# Designing a minibinder against adenylate kinase

Target, adenylate kinase from Bacteroidota: MKVHIFGASGSGVTTLGNALADQTNLPYFDTDYFFWEPSDPPFTVKRNPTERNNQLRSELQKHSSWIVGGSLVSWGDEWVSAFDVAVFLWIPPDIRIDRLRKREFARYGNVIYENEHRHKLYEEFIDWASGYDDPSSSRRSLVVHENWMQKLTCPILELRGDYSVQERLEAVIKRLAAYES

Starting binder: MTRKELLDKIDQKLFEAGYDDGYLYSLYIVGGISDLEEAKEKIKKQYEENDEEAYEIIKEYLE

Computed backbone of the complex, before any changes:
Amino acid sequence: MKVHIFGASGSGVTTLGNALADQTNLPYFDTDYFFWEPSDPPFTVKRNPTERNNQLRSELQKHSSWIVGGSLVSWGDEWVSAFDVAVFLWIPPDIRIDRLRKREFARYGNVIYENEHRHKLYEEFIDWASGYDDPSSSRRSLVVHENWMQKLTCPILELRGDYSVQERLEAVIKRLAAYES
Amino acid sequence: MTRKELLDKIDQKLFEAGYDDGYLYSLYIVGGISDLEEAKEKIKKQYEENDEEAYEIIKEYLE
């Protein structure tokens, strides 16, 4: 079973992915781990696209079943047909942005409020993220993810709404069970 | 042109070429840098060294 979980930043992809991995004993792979080179500060050195694809592909090939969490939209056509089931997560924007602010604080601490440089980065990131749902922009991330779903060759479970991680997990498990039968 | 306008132009060009990550990458590369020429140089270095195909798409905005 090869599962893809994706959605906007702050939509709960990693939380669901880890919960599903724990329930199913499947390995979980985060696209952010492959996208970025390790750095200090983190998330400031992009990895070469060919290298990130090679590394992700190599890790996945060690397993017959797995979960990949995160966007693969710009990673190449090989990923369009790589999955048995895809899961799209969407939550109301105000809830999503609140979660993002909390996540940034959990990652970096008070420096995102107290250091001028880090505060500007934080506010620009939140501003960018808040544009995901803007219906007036054809280039916002919701439109990109909807186009991605049109390209995917696998069935898609869309979980749109403010659901608990347990509610989302139960829906995914039910879909995976139906799919294997 | 402002740094935001630069990031928007880069995002637009990369989006036209099939990328969905141009703004986010550029933002993390130059987050907190307000000087336009400094931002251009950091973006140029990251793309030129790590993603030559993307660099060729956007290099006219970095000169």

All structures and outcomes here are computed rather than measured, with each effect judged by comparing predicted interfaces.

## Candidate 1

Problem: Are L27Y and Q46H predicted to let the binder engage the target more strongly?

Solution: No, less strongly, so the starting binder remains the working design. Its Leu27, on helix 2, rests against target Leu121, Glu124 and Phe125, while its Gln46, on helix 3, only grazes the target's Thr44–Lys46 loop. The candidate cannot be placed reliably, so crowding by the larger tyrosine is just one possible cause.

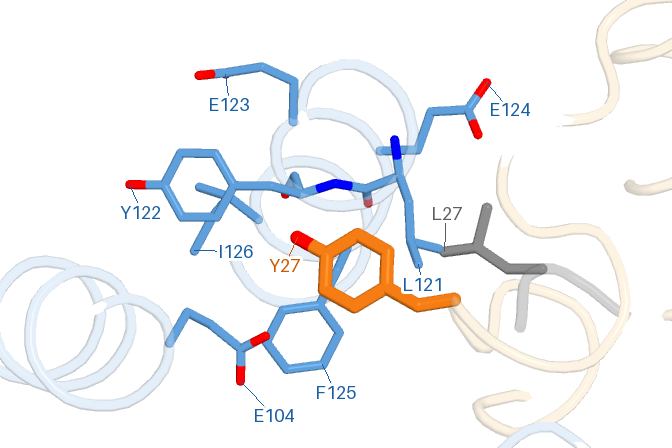
L27Y laid onto the earlier pose, with the old side chain gray, the new one orange and target residues, including Leu121, Glu124 and Phe125, blue. Here and below, any dashes link polar atoms that lie close in one sampled model; a bond that most other predictions lack is treated as absent in the text.

## Candidate 2

Problem: Is the Y25E, Y28I variant modelled as a stronger binder?

Solution: Yes, far stronger, and it becomes the working design. On binder helix 2, Tyr25 lies against target Phe35, Trp36 and Lys46. Glu25 gives up Trp36 but keeps the other two, pairing its negative charge with the lysine. Binder Ile28 retains the old tyrosine's contact with target Trp36 and trades Phe43 for Thr44.

Binder Gln46 and Asn50 gain hydrogen bonds to the backbone of target Thr44 and Lys46, respectively, while binder Asp20 loses one to target Ser71. Smaller side chains may let the target's Thr44–Lys46 loop settle closer, though neither change can be credited alone.

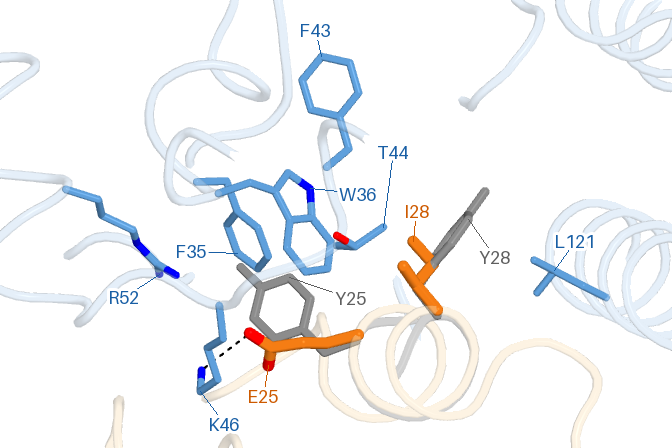
Y25E and Y28I with target Phe35, Trp36, Phe43, Thr44 and Lys46.

## Candidate 3

Problem: True or false: D8S with L24Q would boost predicted affinity.

Solution: False; predicted affinity falls sharply, and both changes are dropped. Asp8, on binder helix 1, forms a salt bridge with target Arg139, and Leu24, on helix 2, nestles against target Phe125 and Trp128. The candidate has no dependable pose, but a polar amide plausibly suits those aromatic rings less well than leucine does.

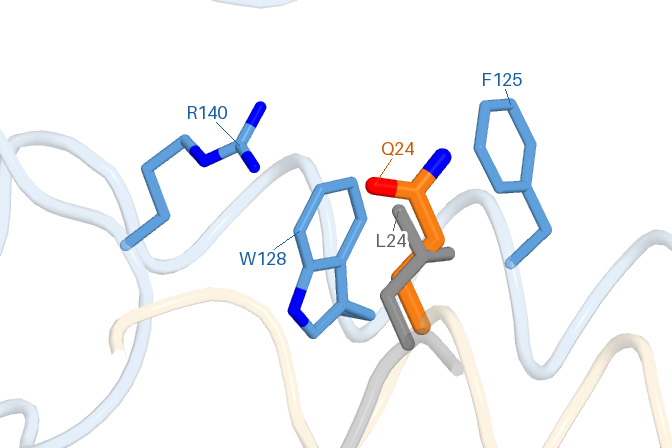
L24Q with target Phe125, Trp128 and Arg140.

## Candidate 4

Problem: Would you expect Y19F and L24S to make a better or a worse binder?

Solution: A much worse one, by prediction. The binder's loop residue Tyr19 only brushes target Ser74, whereas serine at binder position 24 removes most of the hydrophobic side chain facing target Phe125 and Trp128. No trustworthy complex emerges. Two losses now suggest that Leu24 matters, although neither isolates it.

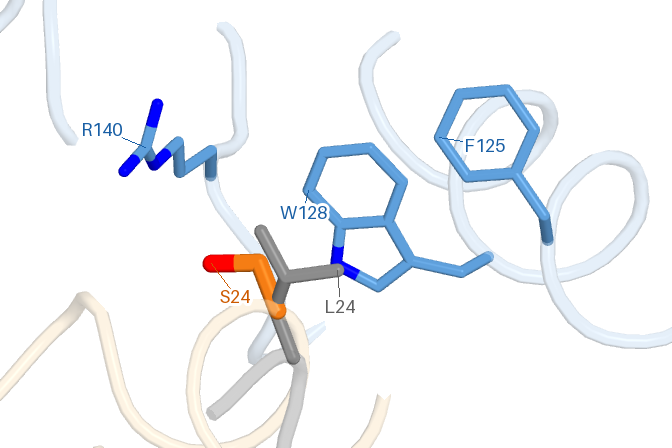
L24S with target Phe125, Trp128 and Arg140.

## Candidate 5

Problem: Will Y23F and Q46H let the modelled binder engage more strongly?

Solution: No, far less strongly. Tyr23, on binder helix 2, leans on target Trp128 and Arg139, and binder Gln46 hydrogen-bonds to the backbone of target Thr44 and Lys46. Phenylalanine lacks the hydroxyl, and histidine's ring may not reproduce glutamine's flexible reach. With the placement uncertain, either could be responsible.

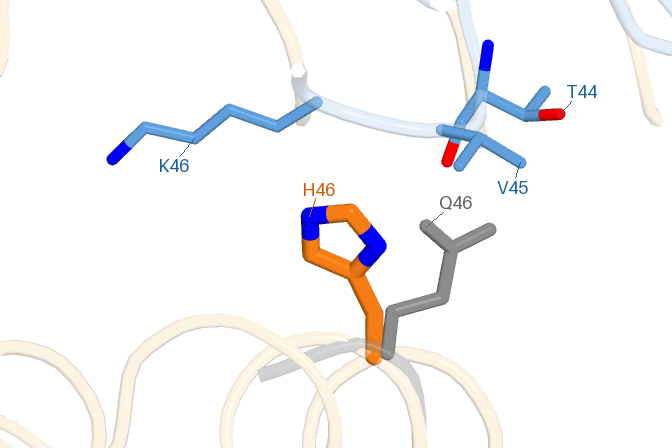
Q46H with target Thr44, Val45 and Lys46.

## Candidate 6

Problem: Is the D21Q, D51W variant predicted to be a stronger binder?

Solution: No, it is far weaker in the prediction. Both aspartates occupy binder loops. Asp21 touches target Phe35 and hydrogen-bonds to Ser74, while Asp51 touches target Pro49 and forms a salt bridge with Lys46. Removing two negative charges may be costly at a site rich in basic residues, but there is no reliable pose to confirm this.

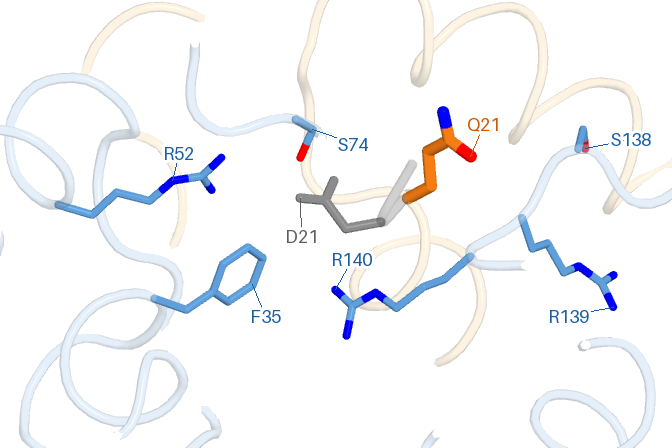
D21Q laid onto the earlier pose, with target Phe35, Ser74 and Arg140.

## Candidate 7

Problem: True or false: D8F with Y47W would raise computed affinity.

Solution: False; computed affinity drops steeply. Binder Phe8 merely skims target Arg139, the aspartate's former salt-bridge partner. On binder helix 3, Tyr47 lies against target Lys46, but Trp47 finds no lasting contact. Binder Asp21 and Glu25 also lose their packing against target Phe35 and Lys46, respectively, suggesting that the disturbance spreads.

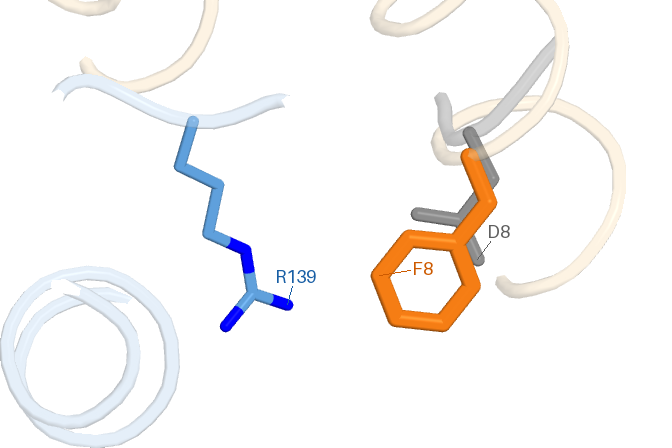
D8F with target Arg139.

## Candidate 8

Problem: Can you judge whether R3Y and G32P yield a better or a worse predicted binder?

Solution: A far worse one. Arg3, on binder helix 1, pairs with target Glu124, though it sits near the like charge of target Lys120. The binder's loop residue Gly32 hydrogen-bonds through its backbone to target His117. Proline restricts the backbone and lacks an amide hydrogen, so it might distort this loop, but the candidate's placement is unresolved.

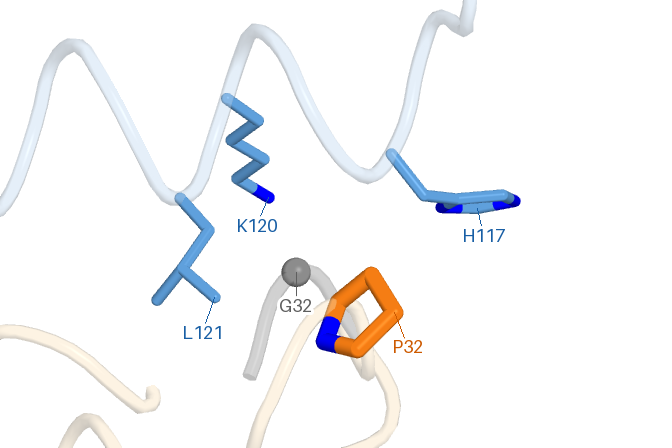
G32P with target His117, Lys120 and Leu121.

## Candidate 9

Problem: Are E25W and Q46Y expected to make the binder engage more strongly?

Solution: No, much less strongly. Binder Glu25 supplies a salt bridge to target Lys46, and binder Gln46 bonds to the backbone of the same loop. The aromatic replacements remove both the charge and the amide. No convincing pose results, perhaps because two holds on one loop are disturbed together.

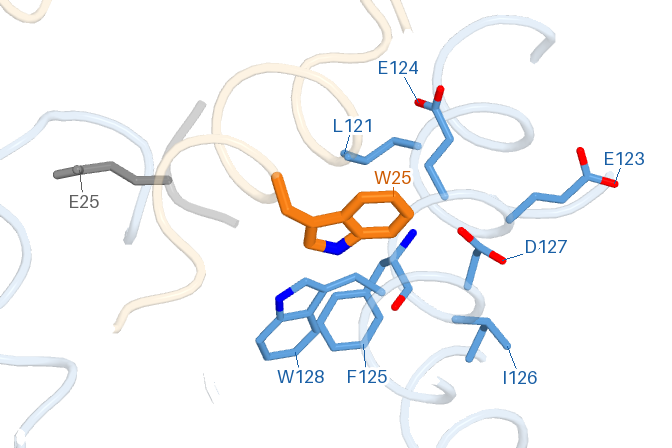
E25W laid onto the earlier pose, with target Leu121, Glu124, Phe125 and Trp128.

## Candidate 10

Problem: Does the Y19F, N50E variant come out as a stronger binder in the prediction?

Solution: No, a weaker one. Binder Phe19, like the tyrosine, hardly meets target Ser74. Binder Glu50 keeps a backbone hydrogen bond to target Asn48 and adds another bond there, but gives up the asparagine's hold on target Lys46. Binder Glu25 also loses that lysine, and binder Tyr23 leaves target Trp128. These losses probably outweigh the new bond.

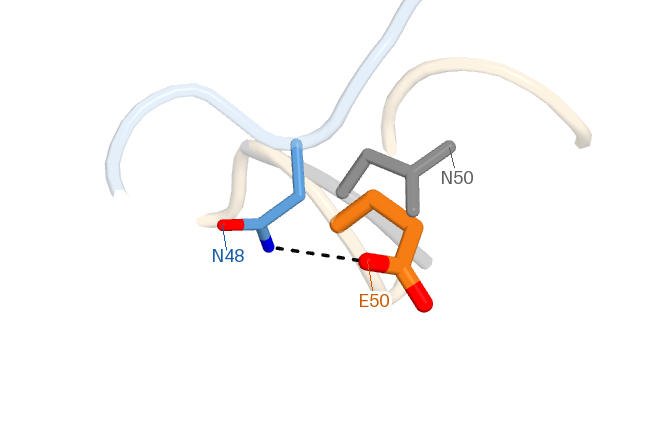
N50E with target Asn48, the old binder laid onto the new pose.

## Candidate 11

Problem: True or false: F15S with Y47D would increase modelled affinity.

Solution: False; modelled affinity goes down. On binder helix 1, Phe15 contacts target Ser138 and Val144, whereas serine reaches only Ser138. Binder Asp47 replaces the tyrosine's packing against target Lys46 with a salt bridge. The pose shifts, and binder Glu25 no longer packs against the lysine. An extra charge pair apparently cannot repay the lost packing.

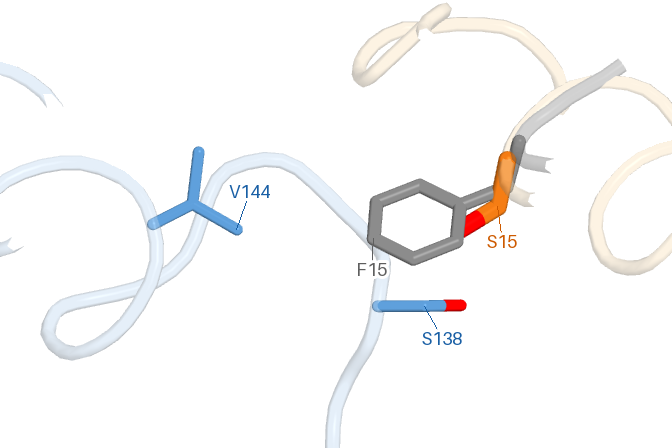
F15S with target Ser138 and Val144.

## Candidate 12

Problem: Do I28T and N50R make the predicted binding better or worse?

Solution: Far worse. Binder Thr28 keeps target Trp36 but loses Thr44. Binder Arg50 preserves the asparagine's hydrogen bonds and adds contact with target Val45. Threonine is less hydrophobic than isoleucine, and arginine brings positive charge near target Lys46, but the modest contact differences do not explain so large a loss.

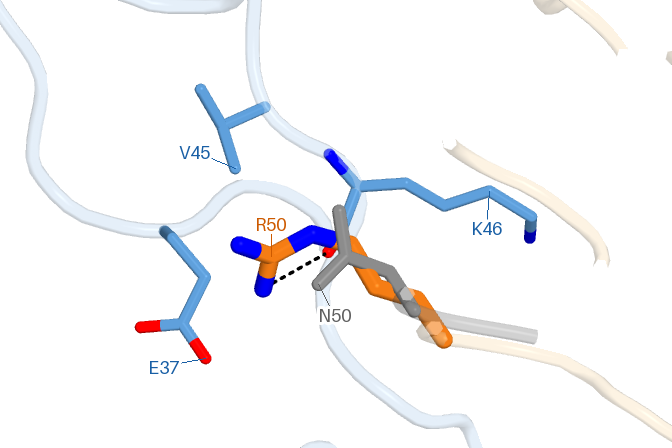
N50R with target Glu37, Val45 and Lys46.

## Candidate 13

Problem: Will E25D and S34E give stronger predicted engagement?

Solution: No, weaker. Binder Asp25 keeps the salt bridge to target Lys46 and contact with Phe35, but packs against Trp36 instead of the lysine. In a binder loop, Glu34 forms a salt bridge with target Lys120, which serine scarcely reaches. Binder Asn50 loses its backbone bond to target Asn48. Aspartate's shorter reach may matter, though the contacts leave the cause unclear.

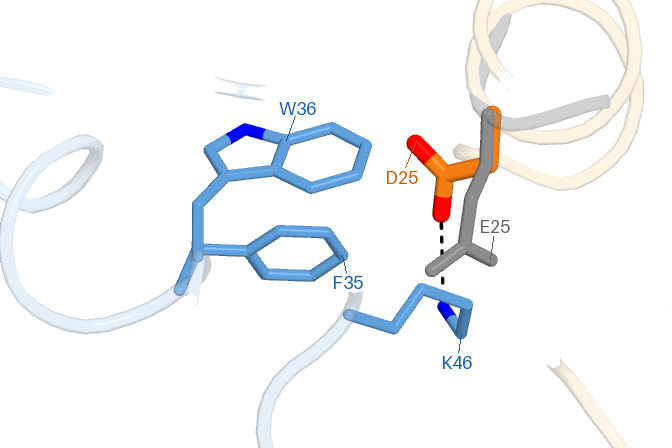
E25D with target Phe35, Trp36 and Lys46.

## Candidate 14

Problem: Is the D20P, N50I variant computed to be a stronger binder?

Solution: No, a much weaker one. The binder's loop residue Asp20 touches target Val73 and hydrogen-bonds to Ser74 and the Arg140 backbone; proline instead rests against target Ser141 and Val144. Binder Ile50 loses the bonds to target Lys46 and Asn48, and binder Glu25 loses its packing against the lysine. Shedding hydrogen bonds in two regions probably contributes.

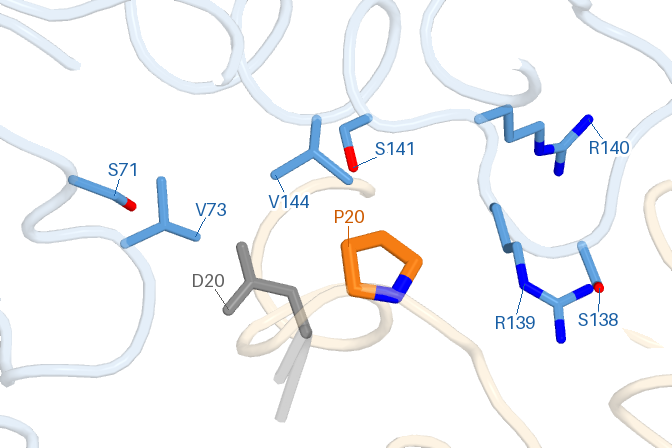
D20P with target Val73, Arg140, Ser141 and Val144.

## Candidate 15

Problem: True or false: D21R with Q46L would improve predicted affinity.

Solution: False; predicted affinity falls a long way, and the binder finds no clear placement. Arginine reverses the charge at binder position 21, beside target Phe35 and Ser74, and might be repelled by target Arg140. At binder position 46, leucine's side chain cannot hydrogen-bond to the target backbone as glutamine's does.

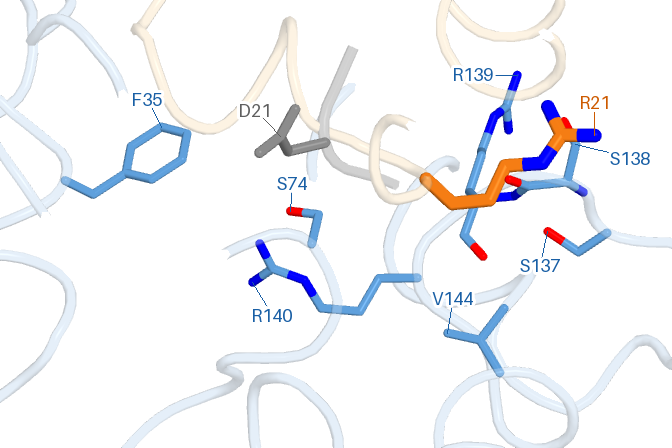
D21R laid onto the earlier pose, with target Phe35, Ser74, Arg139 and Arg140.

## Candidate 16

Problem: Would you assess I28Y and Q46H as making a better or a worse binder?

Solution: A far worse one, as modelled. Binder Ile28 fits against target Trp36 and Thr44, beside the backbone that binder Gln46 holds. Restoring tyrosine may crowd this loop while histidine alters the hydrogen bonding, although the pose is too uncertain to tell.

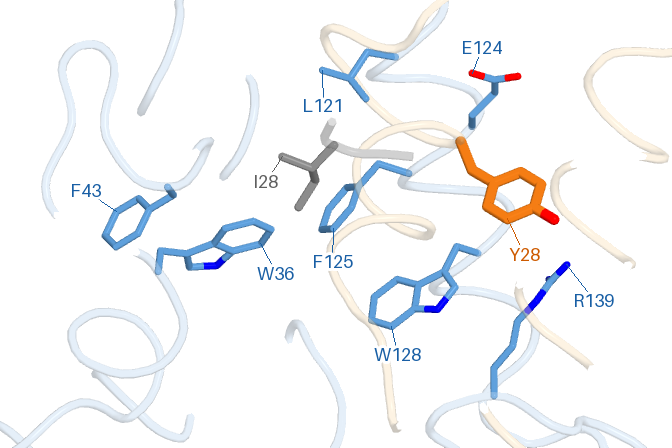
I28Y laid onto the earlier pose, with target Trp36, Phe43 and Phe125.

## Candidate 17

Problem: Are D8L and D20N predicted to let the binder engage more strongly?

Solution: Yes, far more strongly, and both join the working design. Binder Leu8 gives up the salt bridge to target Arg139 and has no persistent target contact. Binder Asn20 rests against target Ser74 without the aspartate's hydrogen bonds.

The gains lie elsewhere. Target Arg139 leaves binder Tyr23 but hydrogen-bonds to binder Gln12 and meets binder Phe15, which leaves target Ser138. Binder Glu25 adds a salt bridge to target Arg52. The benefit thus seems indirect, and cannot be assigned to either change alone.

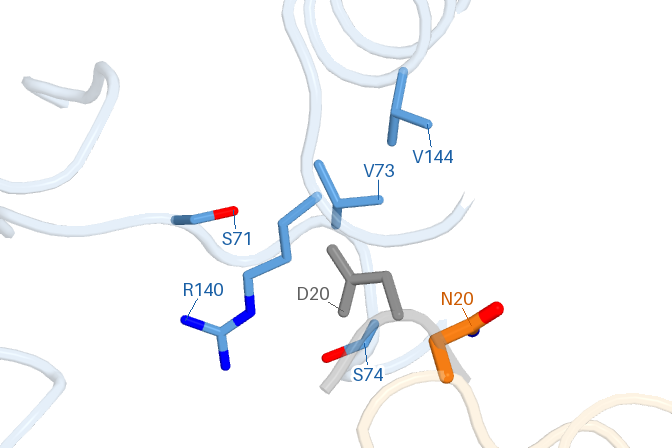
D20N with target Val73, Ser74 and Arg140.

## Candidate 18

Problem: Is the L27Q, N50M variant expected to be a stronger binder?

Solution: No, a far weaker one, so the working design stands. Binder Leu27 lies against target Glu124, and binder Asn50 bonds to the backbone of target Lys46. Glutamine makes a hydrophobic position polar, while methionine removes a hydrogen-bonding amide. Either might explain why no credible pose appears.

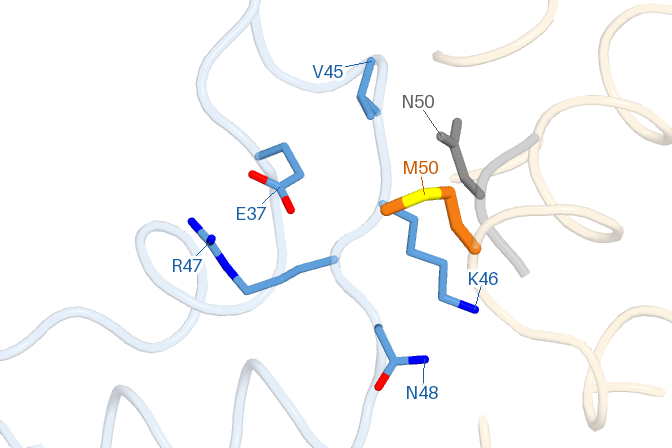
N50M with target Val45, Lys46 and Asn48.

## What the target wants

The best design carries D8L, D20N, Y25E and Y28I. It is predicted to bind far better than the starting binder, with a confidently modelled interface.

Final binder: MTRKELLLKIDQKLFEAGYNDGYLESLIIVGGISDLEEAKEKIKKQYEENDEEAYEIIKEYLE

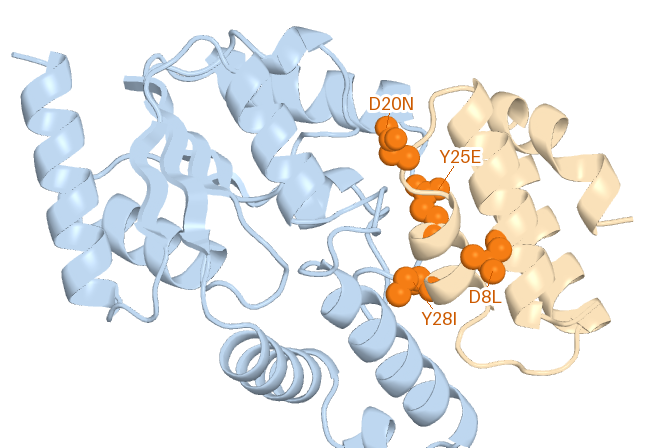
The final complex, with the target pale blue, the binder pale orange and the side chains changed from the start as orange spheres.

The predictions favor a binder that surrounds target Lys46. Binder Glu25 and Asp51 supply negative charge, Ile29 and Tyr47 supply packing, and the amides of Gln46 and Asn50 bond to the target loop's backbone. Along binder helix 2, they favor hydrophobic contacts: Tyr23 against target Trp128, Leu24 against target Phe125 and Trp128, Leu27 against target Glu124, and a compact Ile28 against target Trp36.

Binder Asp11, Gln12 and Phe15 meet target Arg139 with a charge, a hydrogen bond and a ring. Binder Asn20 and Asp21 offer small polar side chains to target Ser74, and the aspartate also pairs with target Arg140.

The predictions disfavor candidates with polar residues at binder position 24, bulky aromatics at 25 or 28, or replacements for binder Asp21, Gln46 or Asn50. A new salt bridge does not guarantee a predicted gain, and an existing one can be expendable. Because all changes come in pairs, these preferences for individual positions remain inferences.